The target is the bacterial macrolide export ATP-binding/permease protein MacB.

Target sequence: MAILETKDLRKIYGSGENEVHALDGVSISVDEGEFVAVVGTSGSGKSTLLNMIGGLDRPTSGSVTIRGKELLKMKDEELTIFRRRNIGFVFQNYNLLPVLNVYENIVYPIEIDGAKADTEFVRQIIHTLGLEKKLKNMPNNLSGGQQQRVAIARALATKPAIILADEPTGNLDSKTSMDVILLMQSISKQFHQTTIMITHNEEIAQMADRTIRIEDGKVVSGGVRYAR

Starting nanobody, numbered sequentially along the chain: QLQLVESGGGLVQAGGSLRLSCTASGRTAIMGWFRQGPGKEREFVALIIVKLGTTYYADSVKGRFTISRDNAKNTLYLQMNSLKSEDTAVYYCAAIPEDPIYLGSYFYWGKGTRVTVSS

Every structure and binding effect we discuss is a computational prediction; none has been measured in the laboratory.

## L52D and Y102S

We begin with L52D and Y102S together, and predicted affinity falls sharply. In the starting design, our initial template, binder Leu52 rests against target Glu111, Gly114 and Lys116, while binder Tyr102 lies against target Phe89, Phe91 and Pro109. The mutant cannot be placed reliably on MacB. Putting a negative charge beside Glu111 could be costly, as could removing a ring from a hydrophobic patch, but we cannot separate the two.

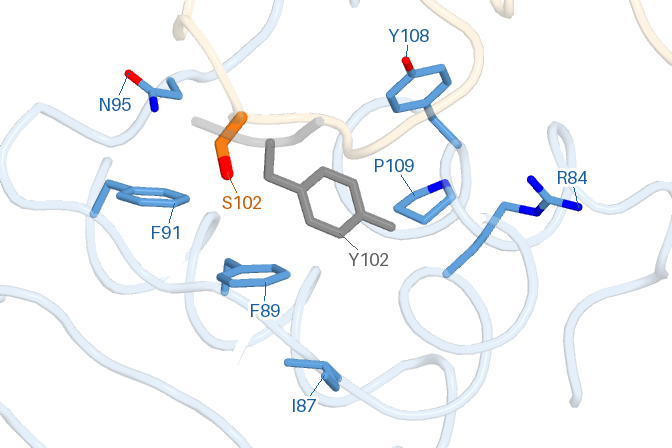
Y102S is shown near target Phe89, Phe91 and Pro109, with the old side chain gray, the new one orange and target residues blue. The close-ups each come from a single predicted structure, whose polar contacts are dashed; only those that persist from model to model count as bonds in the text.

## D99S

With D99S, predicted affinity is essentially unchanged. Binder Asp99 forms a salt bridge with target Arg83 and both touches and hydrogen-bonds to target Thr80. Serine keeps the Thr80 interactions and replaces the salt bridge with a hydrogen bond, which suggests that a small, neutral polar group is enough here. We keep the original template.

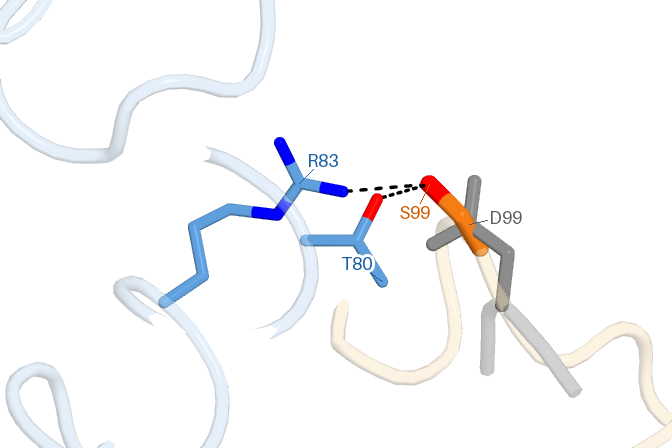
D99S is shown beside target Thr80 and Arg83.

## A29W, D99V and L103M

The mutant combining A29W, D99V and L103M is expected to be a much weaker binder. In the template, Ala29 touches target Ile112, Asp99 engages target Thr80 and Arg83, and Leu103 meets target Leu56. Tryptophan may be too large for the alanine's space, and valine's side chain cannot hydrogen-bond. Without a dependable model of this complex, those remain guesses.

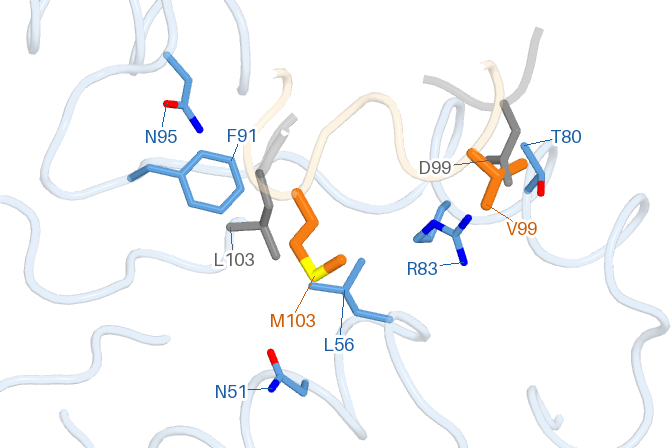
L103M and D99V appear with target Leu56, Thr80 and Arg83.

## Y102V, L103V and S105N

Now take Y102V, L103V and S105N: predicted affinity increases. Binder Val102 keeps the tyrosine's contact with target Phe89 and picks up Leu56, which binder residue 103 lets go. Binder Ile101 takes over target Phe91 and Pro109, and binder Pro100 meets target Tyr108, although binder Ile96 and Asp99 loosen their hold.

Where binder Ser105 had no consistent partner, asparagine hydrogen-bonds to target Tyr108 and the Asn95 backbone and rests on Leu97. That amide is a plausible source of the gain, but no mutant isolates it. All three mutations enter the template.

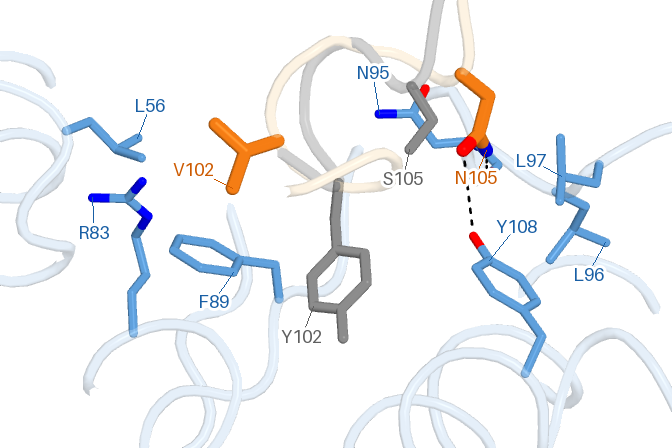
Y102V and S105N are shown among target Leu56, Phe89, Asn95, Leu97 and Tyr108.

## D99K

D99K brings a large decrease in predicted affinity. In this template, Asp99 only grazes target Thr80, Arg83 and Arg84. Lysine finds no lasting contact, and its neighbours suffer: binder Pro100 leaves target Tyr108 and Ile112, and binder Ile101 leaves target Phe91. A positive charge near the target's arginines probably disturbs the loop.

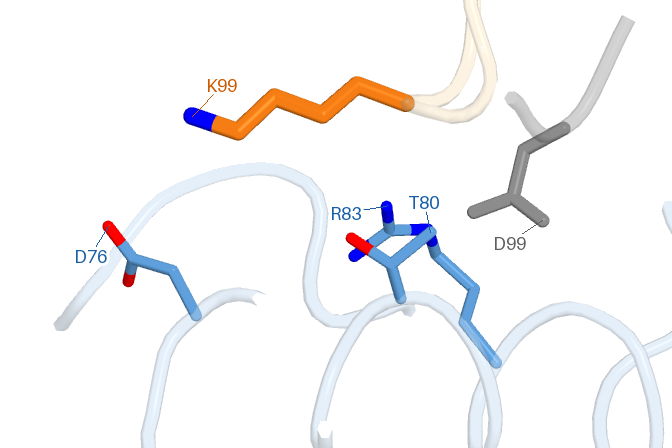
D99K is shown near target Asp76, Thr80 and Arg83, with the old binder laid onto the new pose.

## D99R

What about D99R? Predicted affinity decreases, though less than with lysine. Binder Arg99 settles against target Thr80, and binder Val103 reaches target Arg154, but binder Pro100 and Ile101 lose the same contacts as before. The added packing may partly offset an unfavorable charge.

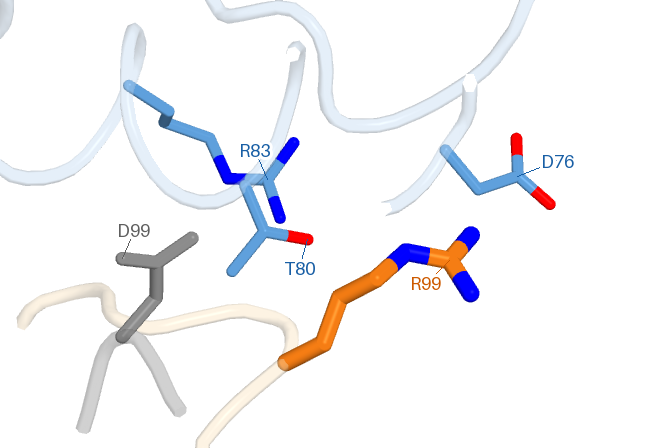
D99R appears with target Asp76, Thr80 and Arg83, the old binder superimposed on the new pose.

## I101N

With I101N, we expect a far weaker binder. Binder Ile101 nestles among target Phe91, Tyr108, Pro109 and Arg154, and its backbone hydrogen-bonds to target Asn95. No trustworthy arrangement emerges for the mutant. The likely problem is that this largely hydrophobic site offers an amide little in return for shedding its water.

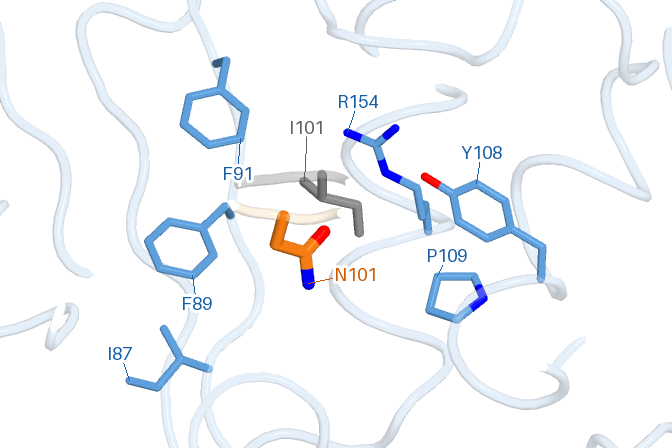
I101N is shown among target Phe91, Tyr108, Pro109 and Arg154.

## D99R and I101V

Pairing D99R with I101V lowers predicted affinity. Binder Arg99 only skims target Asp76 and Thr80, while binder Val101 gives up the isoleucine's site and merely brushes target Leu56. Binder Pro100 loses its packing, and binder Arg27 its salt bridge to target Glu77. Since D99R alone also lowers predicted affinity, the valine's share is unclear.

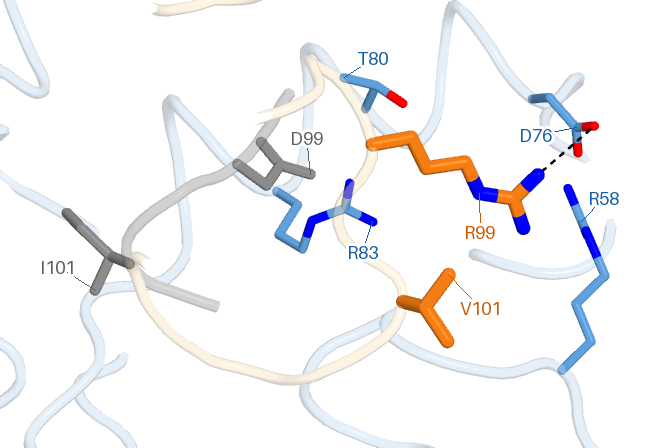
I101V and D99R are shown with target Arg58, Asp76, Thr80 and Arg83, the old binder overlaid on the new pose.

## L52W

L52W sends predicted affinity steeply down. Binder Leu52 fits against target Glu111 and the loop of Gly114, Ala115 and Lys116. The mutant has no convincing placement, so we can only infer that a rigid, bulky indole does not fit where leucine does.

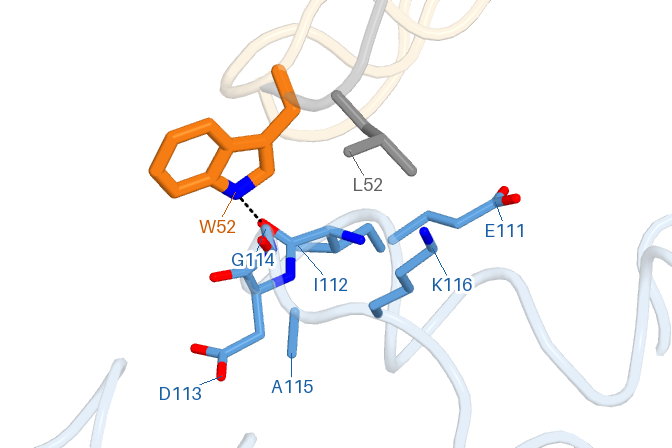
L52W is shown beside the target stretch from Glu111 to Lys116.

## I49N

The I49N mutant is expected to bind much more weakly. Binder Ile49 presses against Glu111 and Ile112 on a target helix. The mutant complex is too uncertain to read, but asparagine is similar in size and far more polar, so lost hydrophobic packing is a reasonable explanation.

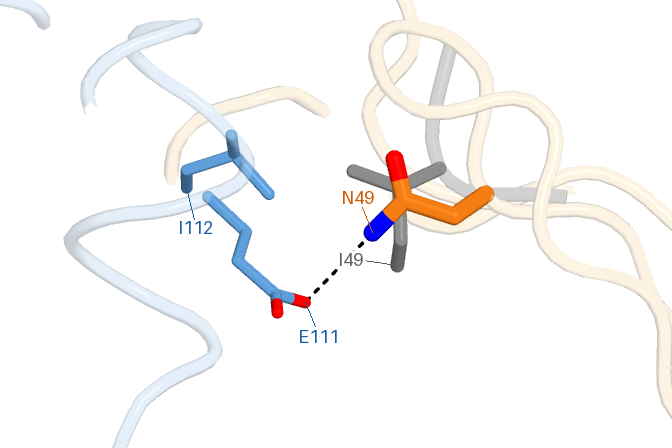
I49N appears next to target Glu111 and Ile112.

## P100E

P100E raises predicted affinity. Binder Pro100 lay against target Tyr108 and Ile112, yet glutamate has no stable target contact, so its own interactions do not explain the gain. Around it, binder Glu98 gains a salt bridge to target Arg84, and binder Ile101 and Val103 reach target Ile112 and Leu56, respectively. Some contacts go, including those of binder Arg27 with target Glu77 and binder Ile101 with target Phe91. Perhaps removing proline lets the loop resettle, or the negative charge suits the nearby arginines. P100E joins the template.

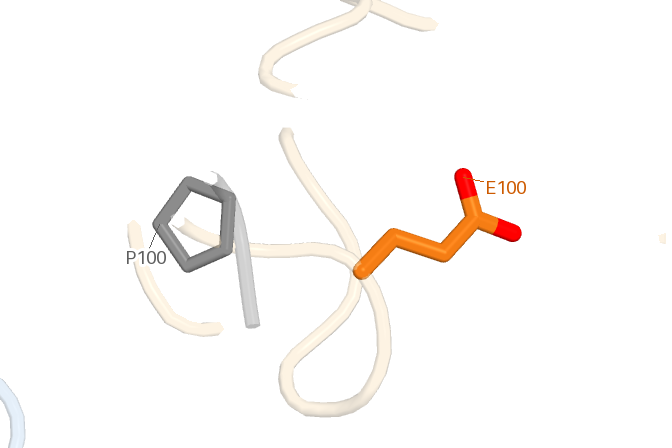
P100E is shown with the old binder laid onto the new pose and no target residue close enough to draw.

## D99E and G104N

Adding D99E and G104N gives what is expected to be a stronger binder. Where binder Asp99 only brushed target Thr80 and Arg83, Glu99 hydrogen-bonds through its backbone to Arg83. Binder residue 104 remains in marginal contact with target Asn95. Elsewhere, binder Leu52 gains target Ala115 and Lys116, and the binder's Val102 backbone bonds to Asn95, while the Glu98 salt bridge disappears. The benefit may be a better overall seating, which we cannot assign to either mutation. We carry both forward.

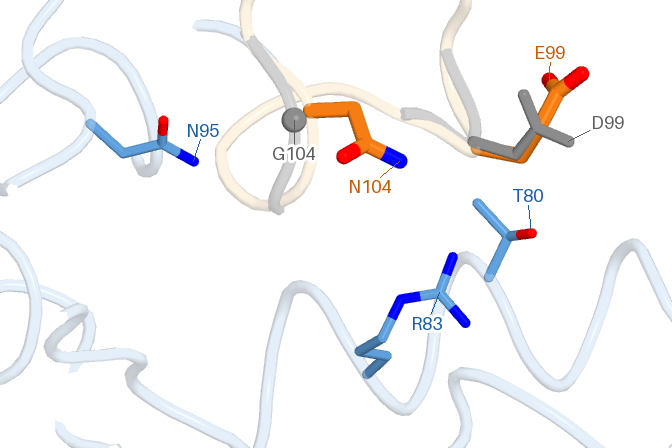
D99E and G104N are shown with target Thr80, Arg83 and Asn95.

## L52I and I96N

With L52I and I96N, predicted affinity drops a long way. Binder Ile52 keeps only target Glu111, losing the leucine's reach along Gly114 to Lys116, and binder Asn96 loses a faint contact with target Leu97. The nanobody shifts: its Glu100 finds target Arg84, but its Ala29, Leu47 and Ile49 all lose packing. Isoleucine's earlier branching may fit poorly at 52, though I96N could equally be responsible.

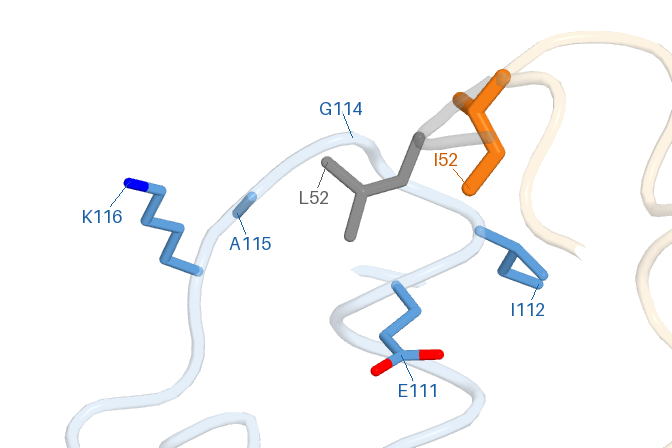
L52I is shown against target Glu111, Gly114, Ala115 and Lys116.

## I49R, I101V and N105Q

Together, I49R, I101V and N105Q greatly decrease predicted affinity. Locally, things look reasonable. Binder Arg49 trades packing on target Glu111 and Ile112 for a salt bridge to Glu111 and a hydrogen bond to the Glu104 backbone. Binder Val101 still touches target Tyr108 and Ile112.

However, binder Gln105 lies along target Asn95 to Leu97 without the asparagine's hydrogen bonds. Binder Leu47 also leaves target Leu100, and binder Lys51 leaves target Asp113 and Gly114. The new polar contacts apparently cannot repay these losses, though no single mutation can be blamed.

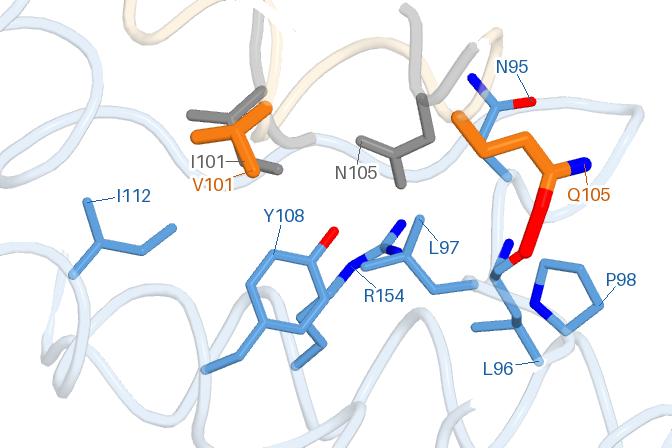
N105Q and I101V appear among target Asn95, Leu96, Leu97, Tyr108 and Ile112.

## V102L

V102L leaves predicted affinity about where it was. Like valine, binder Leu102 sits on target Tyr108 and Pro109; it adds Ile112 but lacks the backbone hydrogen bond to Asn95. Binder Asn105 gains packing against Asn95, while binder Val103 and Leu52 lose target Phe91 and Lys116, respectively. Gains and losses seem to cancel, and the template keeps valine.

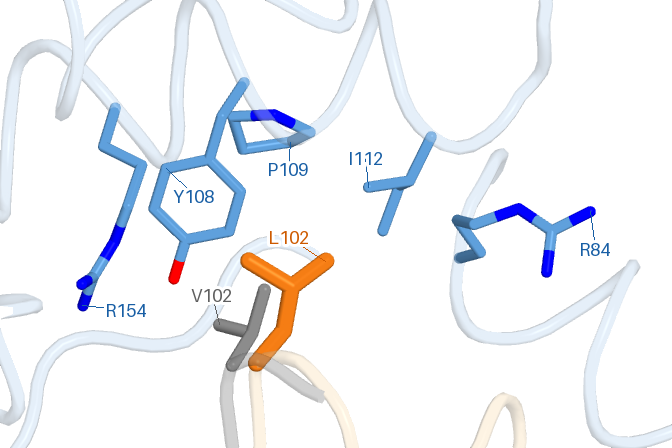
V102L is shown near target Tyr108, Pro109 and Ile112.

## V102T

For V102T, the prediction is a weaker binder. Binder Thr102 retains target Tyr108 and Pro109, but as with leucine, the bond to target Asn95 goes and binder Val103 leaves target Phe91. Threonine gains no Ile112 contact in return. It resembles valine with a hydroxyl replacing a methyl, so this site appears to prefer a nonpolar side chain.

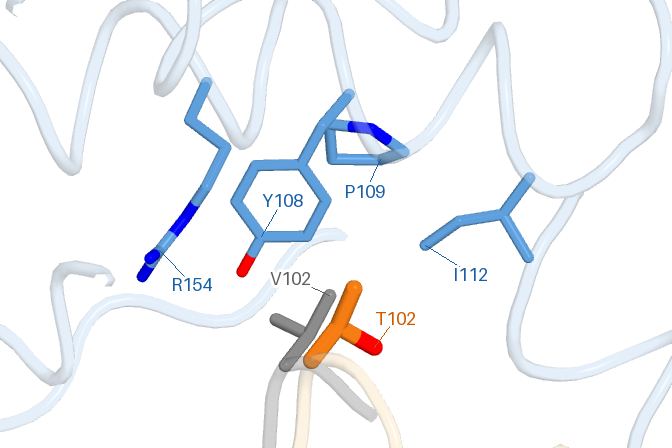
V102T appears beside target Tyr108, Pro109 and Ile112.

## L47F

L47F decreases predicted affinity substantially. Binder Leu47 touches target Leu100, and phenylalanine touches both Val99 and Leu100. Farther away, though, binder Leu52 loses target Ala115 and Lys116, and binder Val103 loses target Phe91. The larger ring may nudge the nanobody out of its close fit, so extra local contact need not help.

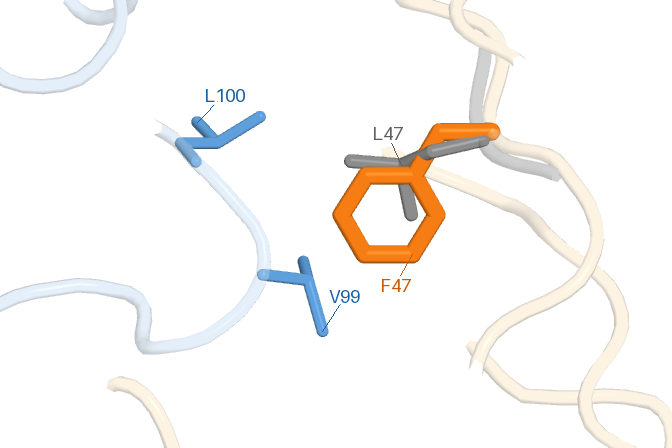
L47F is shown with target Val99 and Leu100.

## What MacB wants from a binder

The best design is the template carrying D99E, P100E, Y102V, L103V, G104N and S105N. Its interface is modelled with confidence, and it is expected to be a much stronger binder than the starting nanobody.

Final sequence: QLQLVESGGGLVQAGGSLRLSCTASGRTAIMGWFRQGPGKEREFVALIIVKLGTTYYADSVKGRFTISRDNAKNTLYLQMNSLKSEDTAVYYCAAIPEEEIVVNNYFYWGKGTRVTVSS

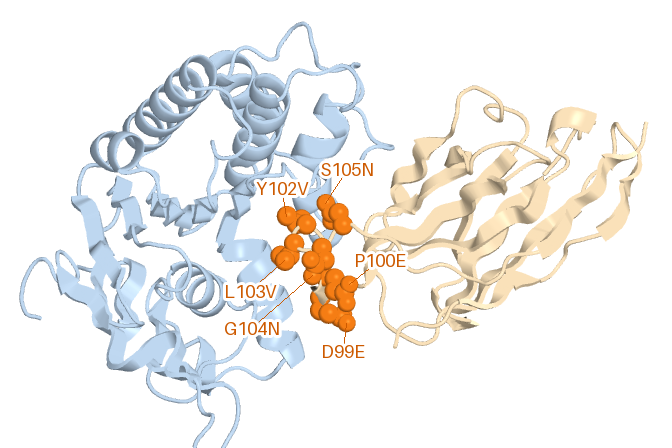
The whole final complex is shown with the target pale blue, the binder pale orange and side chains that differ from the start as orange spheres.

The predictions favor compact hydrophobic side chains at binder positions 101 to 103. Ile101 and Val102 cover target Tyr108, Pro109 and Ile112, while Val103 meets target Leu56, Phe89 and Phe91. Backbone hydrogen bonds tie this loop to target Asn95, and binder Asn105 appears to have the reach to bond with both Asn95 and Tyr108.

They also favor keeping the surrounding contacts. Binder Ala29, Ile49, Lys51 and Leu52 line the target stretch from Glu111 to Lys116, and binder Tyr56 hydrogen-bonds to Glu111. Binder Phe34, Phe44 and Leu47 cover target Val99 and Leu100. Near target Arg83 and Arg84, glutamates at binder positions 99 and 100 fare well, and serine at 99 is tolerated in the starting design.

The predictions argue against positive charge at binder position 99, polar replacements at 49, 101 and 102, and aromatic bulk in place of the leucines at 47 and 52. Above all, they favor mutations that preserve the fit across the whole interface.